# A helical minibinder against an IS110-like transposase domain

The binder covered a largely nonpolar stretch of β-strands, bordered by charged side chains and loops, on a bacterial transposase IS110-like N-terminal domain-containing protein. All structures and binding effects were computed, and none was measured.

Target: MTTRQRSTSSSTDPPVRREVVLGVDTHGEVHVAAVVSLLGKVLGTESFPATAVGYRRLLVWARKLGTVRRAGVEGTGTFGGGLSRYLLAQQIQVFEVNRPL

Starting binder, 83 residues: REERIRRIREQLRKVREAKKKVRKIMEAIMAEIEALEAEPPPPSPATEERIRKLKDIYDPYLIKLVVYDLKEARLERELEALQ

This is the structural model for those sequences.
């Protein structure tokens, strides 16, 4: 009867979103993240707790703004270690951003 | 308290210097890309590859600048709160 479902597969595939980059300033119990277009426009900035739940919320939020393939994190061996490991497990390339010398 | 202010000011100086260096590098890369893109067609395969490589070099610097901007803003807020 309702066999005329001929186009549902194309409507279920999301359009390709623009690629964005993620940057995170790590500090103690709070991480502040910014999502930026590849042309350098800041698309959003948000704070998240430095916890497992916080890391997941951060990435969900960033993905609402675009396709996240790469992220910069300061202190991957210190305050940013947990976030860096989480992002790597999500198959996001993590660039360690060293403290300025 | 005075020691914290001194330490924050040192960190601000360092991050601002790093941002200037990163911006200069990014500007140089973008200028080279723009010059290559302005050449009359047809672009050679070597020119197309060079543009691709320059973009791959540019993106990590953009990412670094984003993190430094966030760090600078945080340090400025912390300094304001102590004064």
């Amino acid at each position: 009867m309702t066999t005329r479902q001929r186009s549902t597969s194309s409507s279920t595939d999301p359009p390709v979103r623009r690629e964005v980059v993620l940057g995170v300033d790590t500090h103690g119990e709070v991480h502040v993240a910014a999502v930026v277009s590849l042309l350098g426009k800041v698309l959003g900035t948000e704070s998240f707790p430095a916890t497992a739940v916080g890391y997941r919320r951060l990435l969900v939020w960033a993905r609402k703004l675009g396709t996240v393939r790469r992220a910069g994190v300061e202190g991957t061996g210190t305050f940013g270690g947990g976030l860096s490991r989480y992002l790597l497990a999500q198959q996001i390339q993590v660039f360690e951003v060293n403290r300025p010398l | 308290r005075e020691e914290r202010i001194r330490r924050i000011r040192e960190q601000l100086r360092k991050v601002r210097e790093a941002k200037k260096k990163v911006r200069k590098i990014m500007e140089a890369i973008m200028a080279e890309i723009e010059a290559l893109e302005a050449e009359p067609p047809p672009p050679s395969p070597a020119t197309e590859e060079r543009i691709r490589k320059l973009k791959d070099i540019y993106d990590p610097y953009l990412i670094k600048l984003v993190v430094y901007d966030l760090k600078e803003a945080r340090l400025e807020r912390e300094l304001e709160a102590l004064q």

The binder's second helix lay across the strands, between the target's R70 at one end and its D25 and H27 at the other. The first helix touched the target's P100 and L101. Each step altered the template, meaning the best design up to that point, and was compared with it.

## Step 1. L70D and E78Q

The predicted verdict on L70D with E78Q was a greatly impaired binder. Binder L70 had rested on the target's V24, D25, V32, A33 and A34, while E78 only grazed target H27. The variant could not be placed reliably, so its contacts were unknown. A carboxylate among nonpolar groups and beside target D25 was the likeliest problem. The template was kept.

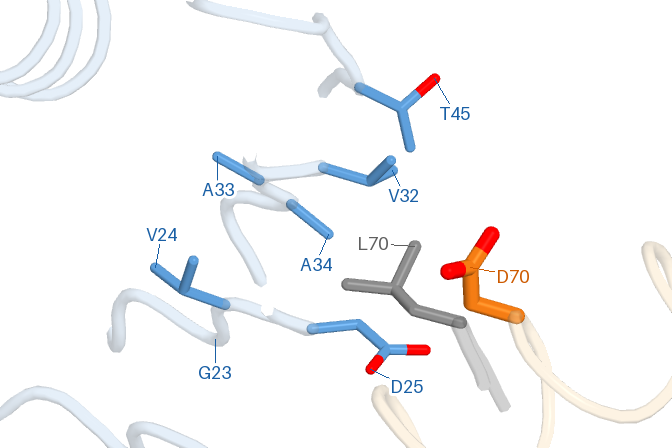
L70D near target V24, D25, V32 and A34, with the old side chain gray, the new one orange and target residues blue. Dashes in these pictures mark polar contacts in a single prediction; the text counts only contacts that most of the models share.

## Step 2. K64E and V66T

Following K64E and V66T, the complex showed improved predicted binding. Binder position 64 only brushed target V97, before and after. Threonine at 66, similar in size to valine, kept the contact with target V36 but lost G23, and binder L62 now reached V36 too. These small changes did not clearly explain the gain. Both substitutions entered the template.

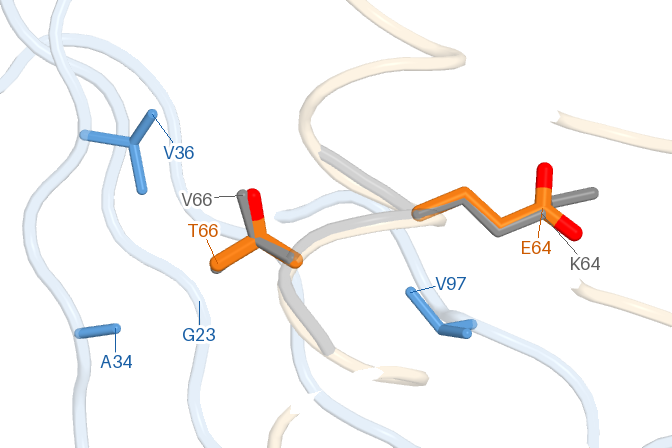
V66T and K64E with target G23, A34, V36 and V97.

## Step 3. V15I and L70Q

In the V15I, L70Q mutant, modelled binding was diminished. Binder I15 touched target P100 as valine had. Q70 held only A33 and A34 of leucine's target contacts, although binder K71 gained target D25. A polar amide seemed a poor replacement for leucine on this patch, and the template stood.

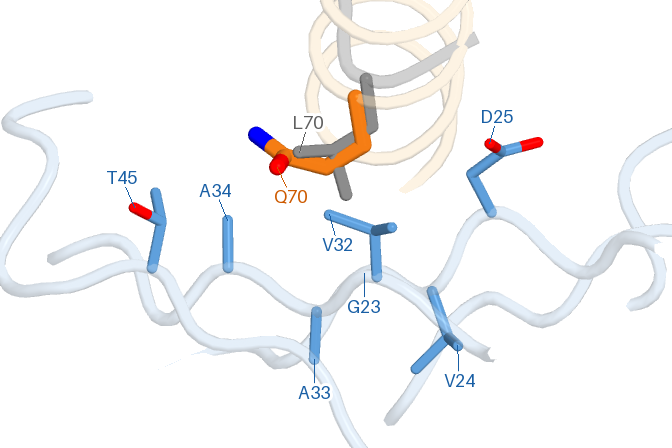
L70Q with target V24, D25, V32, A33 and A34.

## Step 4. L62A and E78D

L62A with E78D was a large predicted regression from the template. Binder L62 had bridged the target's V21, V36, L38 and G40, whereas alanine made no lasting contact. D78 lost a marginal touch on target H27. The uncovered hydrophobic patch probably mattered more, and a new contact between binder E64 and target V97 did not compensate. Neither substitution was kept.

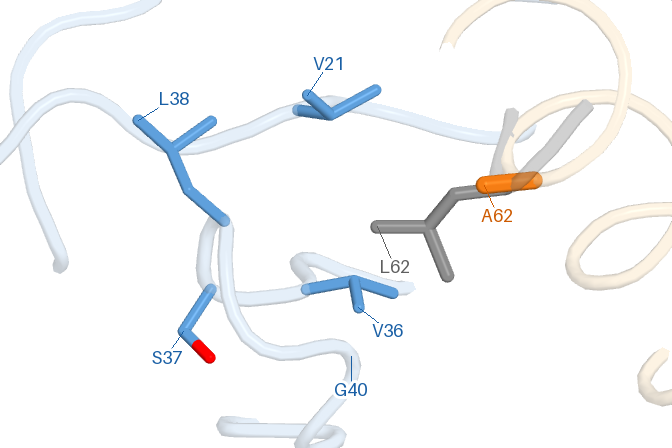
L62A with target V21, V36, L38 and G40.

## Step 5. D59R and T66K

With D59R and T66K, predicted affinity fell far below the template's. Binder D59 had formed a salt bridge with target R70; arginine put a like charge there and leaned on target L38. Binder K66 kept target V36, reached V42 and hydrogen-bonded to the G40 backbone, but binder L62 lost V21, V36 and L38. Repulsion and the dislodged leucine could both have contributed. The template was unchanged.

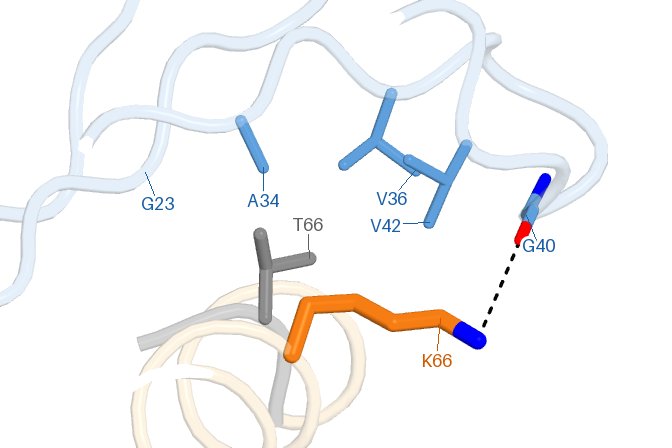
T66K with target V36, G40 and V42.

## Step 6. Y58A, D59N and V67S

The Y58A, D59N, V67S variant was predicted to be a much poorer binder. It had no dependable bound position, so only the old contacts offered clues. Binder Y58 had skimmed target L38, D59 had paired with target R70, and V67 had covered target G23, G72 and V97. Removing a charge pair and nonpolar cover together may have been too costly. The variant was dropped.

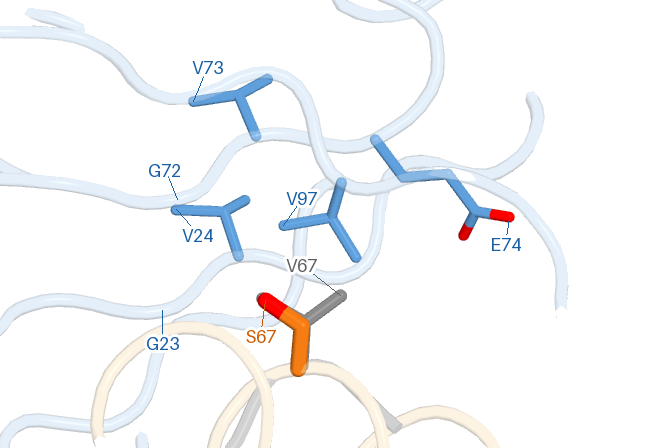
V67S with target G23, G72 and V97.

## Step 7. E10R, K71I and E78Q

After E10R, K71I and E78Q, modelled binding improved. Binder K71 had formed a salt bridge with target E74 but also lay near the positive target R99. Isoleucine lay against both, perhaps gaining more from relieved repulsion than it lost with the bridge. Binder Q78 hydrogen-bonded to target H27, while position 10 stayed clear of the target.

Elsewhere, binder Q11 gained target R99, L62 lost target V36, and Y68 and R74 lost hydrogen bonds to target N98 and H27, respectively. All three substitutions joined the template, with no way to divide the credit.

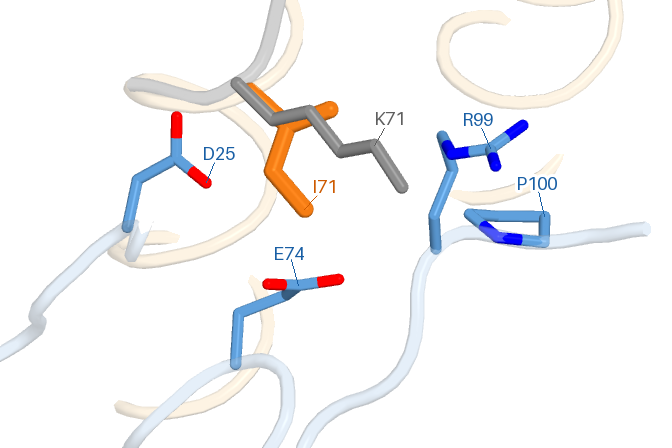
K71I with target D25, E74, R99 and P100.

## Step 8. V15I, L62Q and R74N

The mutant carrying V15I, L62Q and R74N had sharply diminished predicted binding. Binder I15 still met target P100, but Q62 only grazed target V21 and L38, where leucine had sat firmly. Binder N74 lost arginine's salt bridge to target D25 and its contact with H27. Hydrophobic and electrostatic anchors thus weakened together, and the template was retained.

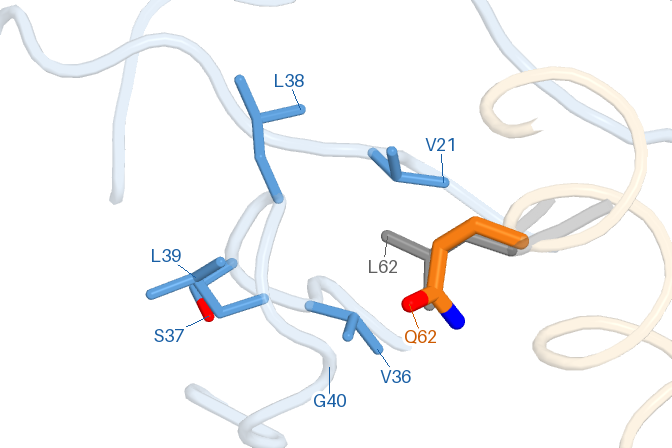
L62Q with target V21, L38, L39 and G40.

## Step 9. Q11M and L62F

Q11M with L62F was a steep regression in the model. Binder M11 lost glutamine's contact with target R99. F62 kept target V21 and L38 and added V36 and G40, so the contacts gave no obvious reason for so large a loss. The rigid ring may have fitted less well than leucine. Neither was adopted.

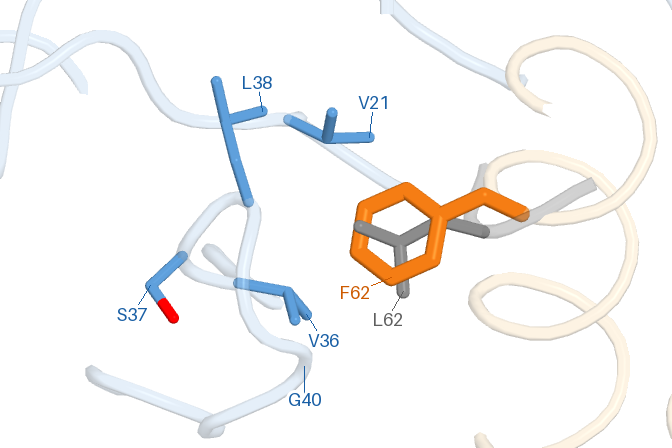
L62F with target V21, V36, L38 and G40.

## Step 10. I63W, V67M and L70V

With I63W, V67M and L70V, expected affinity was neither clearly raised nor lowered. Binder W63 added target A71 and G72 to isoleucine's V21, R70 and F95. M67 traded target G72 for D25 and P100, and V70 traded target V24 for G23. The binder shifted, gaining contacts around target L38–G40 while its first helix left target R99–L101. Gains and losses apparently balanced, and the template stayed.

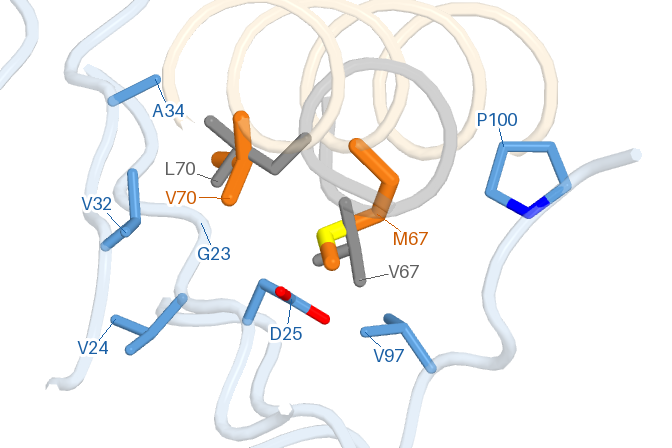
L70V and V67M with target G23, D25, V32, V97 and P100.

## Step 11. D59T and P60E

The predicted verdict on D59T with P60E was an improved binder. Binder T59 still touched target R70, and the salt bridge passed to binder D56, about a helical turn away. E60 lay against target F95 as proline had, and binder L62 regained target V36 and G40. Replacing proline may have let the helix settle, though the substitutions were not tested separately. Both were carried into the template.

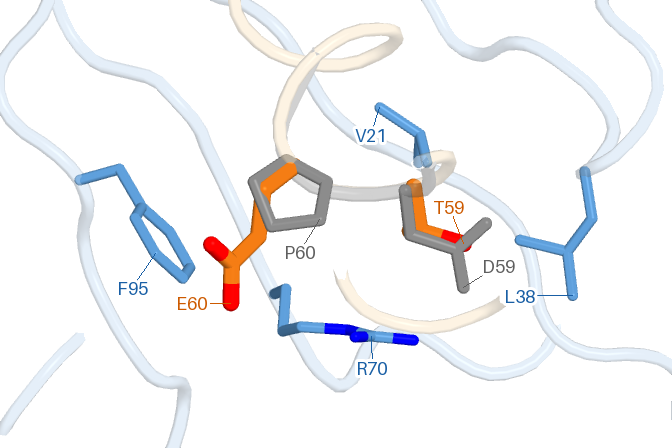
D59T and P60E with target V21, L38, R70 and F95.

## Step 12. Y58F and I63K

Following Y58F and I63K, computed binding was severely impaired. Binder F58 rested on target L39, which tyrosine had only brushed. K63 kept isoleucine's target contacts and added A71, but brought a positive charge close to target R70 on an otherwise nonpolar patch. That mismatch probably outweighed a new salt bridge from binder E60 to target R70. The template stood.

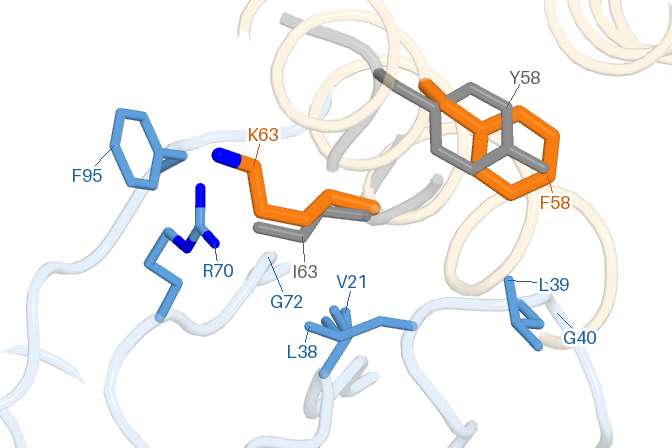
I63K and Y58F with target V21, L39, R70 and F95.

## Step 13. V15Y, I63V and V67N

In the V15Y, I63V, V67N mutant, predicted binding was reduced. Binder Y15 reached target R99 as well as P100, while Q11 and I71 lost R99. The shorter V63 lost target R70. Binder N67 gave up target G23 and hydrogen-bonded to the backbone of target V24 and G72, which may not have repaid the cost of burying an amide. None was kept.

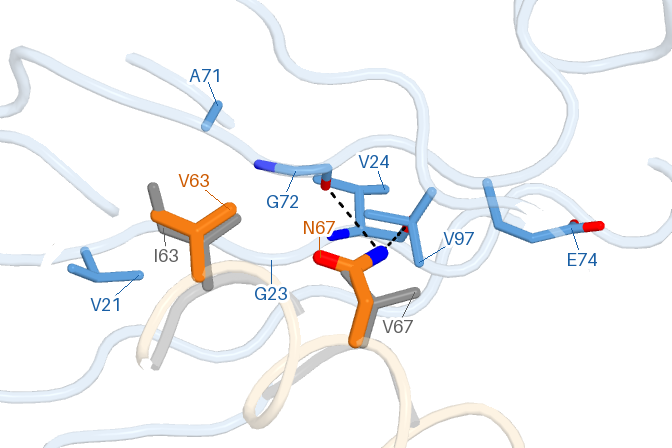
V67N and I63V with target V21, V24, G72 and V97.

## Step 14. I63F and V67M

I63F with V67M was a major predicted setback. Binder F63 spread onto target A71, G72 and V97, while M67 exchanged target G23 and G72 for V24. The first helix lost its contacts with target R99–L101. Extra bulk may have unseated the binder, but step 10 tolerated M67 and an even larger ring alongside L70V, so size alone was not the explanation. The template was unchanged.

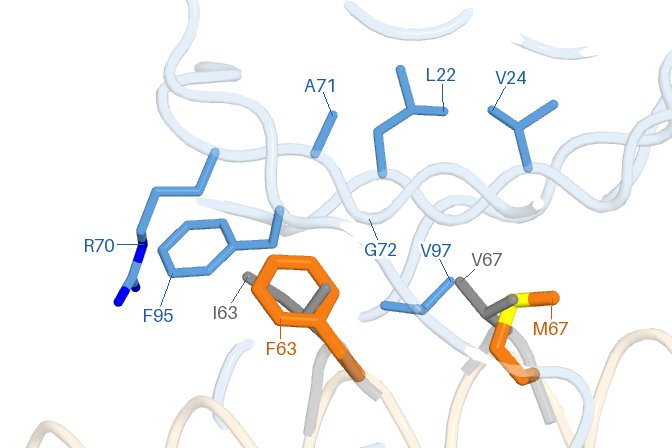
I63F and V67M with target V24, R70, G72, F95 and V97.

## Step 15. M30L, Y68R and L70A

With M30L, Y68R and L70A, modelled affinity was lowered. Binder L30 lost a faint contact with target L39. R68 hardly reached target V97 and P100, which tyrosine had covered, and A70 lost target V32 and A34. Binder T66 gained target V21 and L22, but the first helix again lost contacts with target R99–L101. Thinner nonpolar cover was a plausible cause, and the variant was set aside.

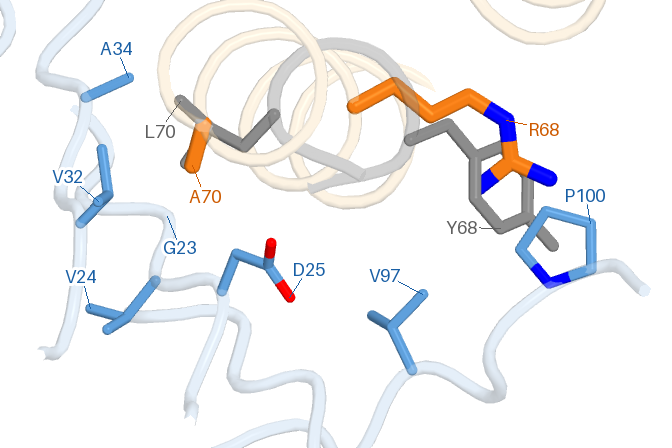
L70A and Y68R with target V24, V32, A34, V97 and P100.

## Step 16. I63F and L75R

The I63F, L75R variant was predicted to bind far more weakly. Binder F63 added target L22 and A71, but binder D56 and T59 both lost target R70. Binder R75 placed a like charge near target R99, which leucine had merely grazed. Both F63 variants had fared badly, casting suspicion on the ring, although repulsion could have contributed here. The template was retained.

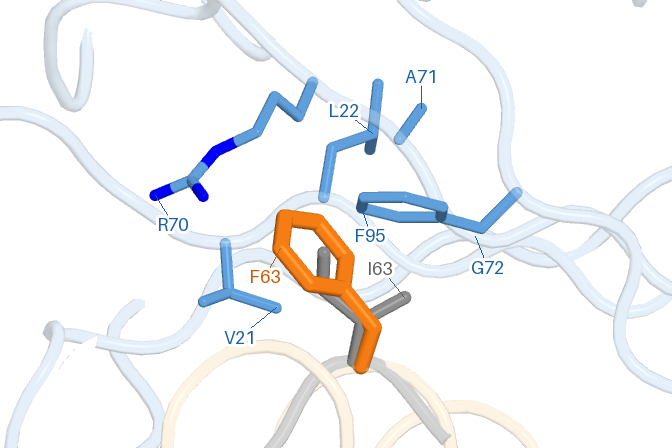
I63F with target V21, L22, R70, A71 and F95.

## Step 17. K14N, V15I and P41I

Following K14N, V15I and P41I, predicted binding was essentially unchanged. Binder N14 replaced lysine's contacts with target P100 and L101 by a hydrogen bond to the L101 backbone. I15 kept target P100, and binder loop position 41 stayed off the interface. This edge appeared tolerant, and the template stayed.

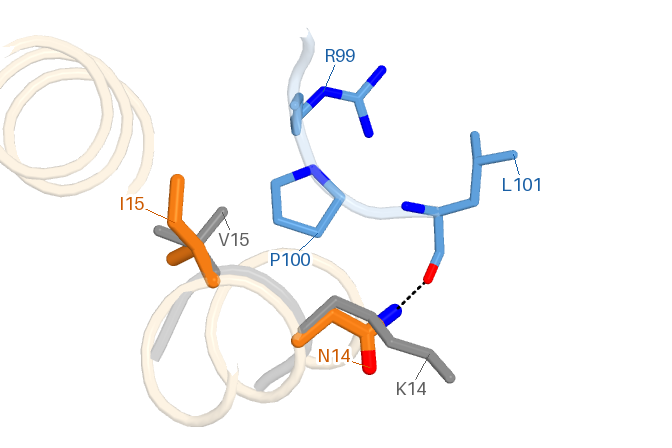
K14N and V15I with target R99, P100 and L101.

## The best design

The template from step 11 was the best overall, carrying E10R, D59T, P60E, K64E, V66T, K71I and E78Q. It was predicted to bind far better than the starting design, and its interface was modelled with confidence.

Final binder: REERIRRIRRQLRKVREAKKKVRKIMEAIMAEIEALEAEPPPPSPATEERIRKLKDIYTEYLIELTVYDLIEARLERQLEALQ

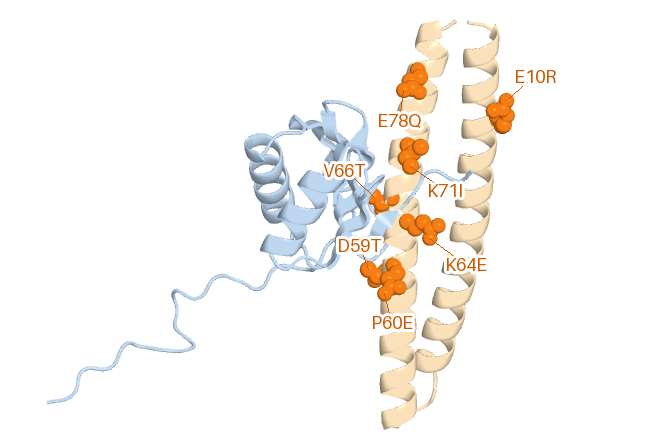
The final complex, with the target pale blue, the binder pale orange and side chains that differ from the start as orange spheres.

## What this target wants from a binder

The predictions favored a helix laying medium-sized aliphatic side chains across the strands: L62 on target V21, V36 and L38; I63 on target V21 and F95; V67 over target G23, G72 and V97; and L70 on target V32–A34. Beside them, the best design had a small T66 against target V36 and an aromatic Y68 over target V97 and P100.

At the rim, the models favored an acidic partner for target R70, supplied by binder D56, and a basic one for target D25, supplied by binder R74. Uncharged I71 suited the space between target E74 and R99. The first helix accepted modest changes beside target P100.

Variants with polar, charged or alanine replacements at binder positions 62, 63, 67 or 70 all had poorer predicted binding, as did those with phenylalanine at 62 or 63 or a new positive charge beside target R70 or R99. Because substitutions always came in groups, these preferences remained inferences, but the predictions favored fit and matched chemistry over simply touching more of the target.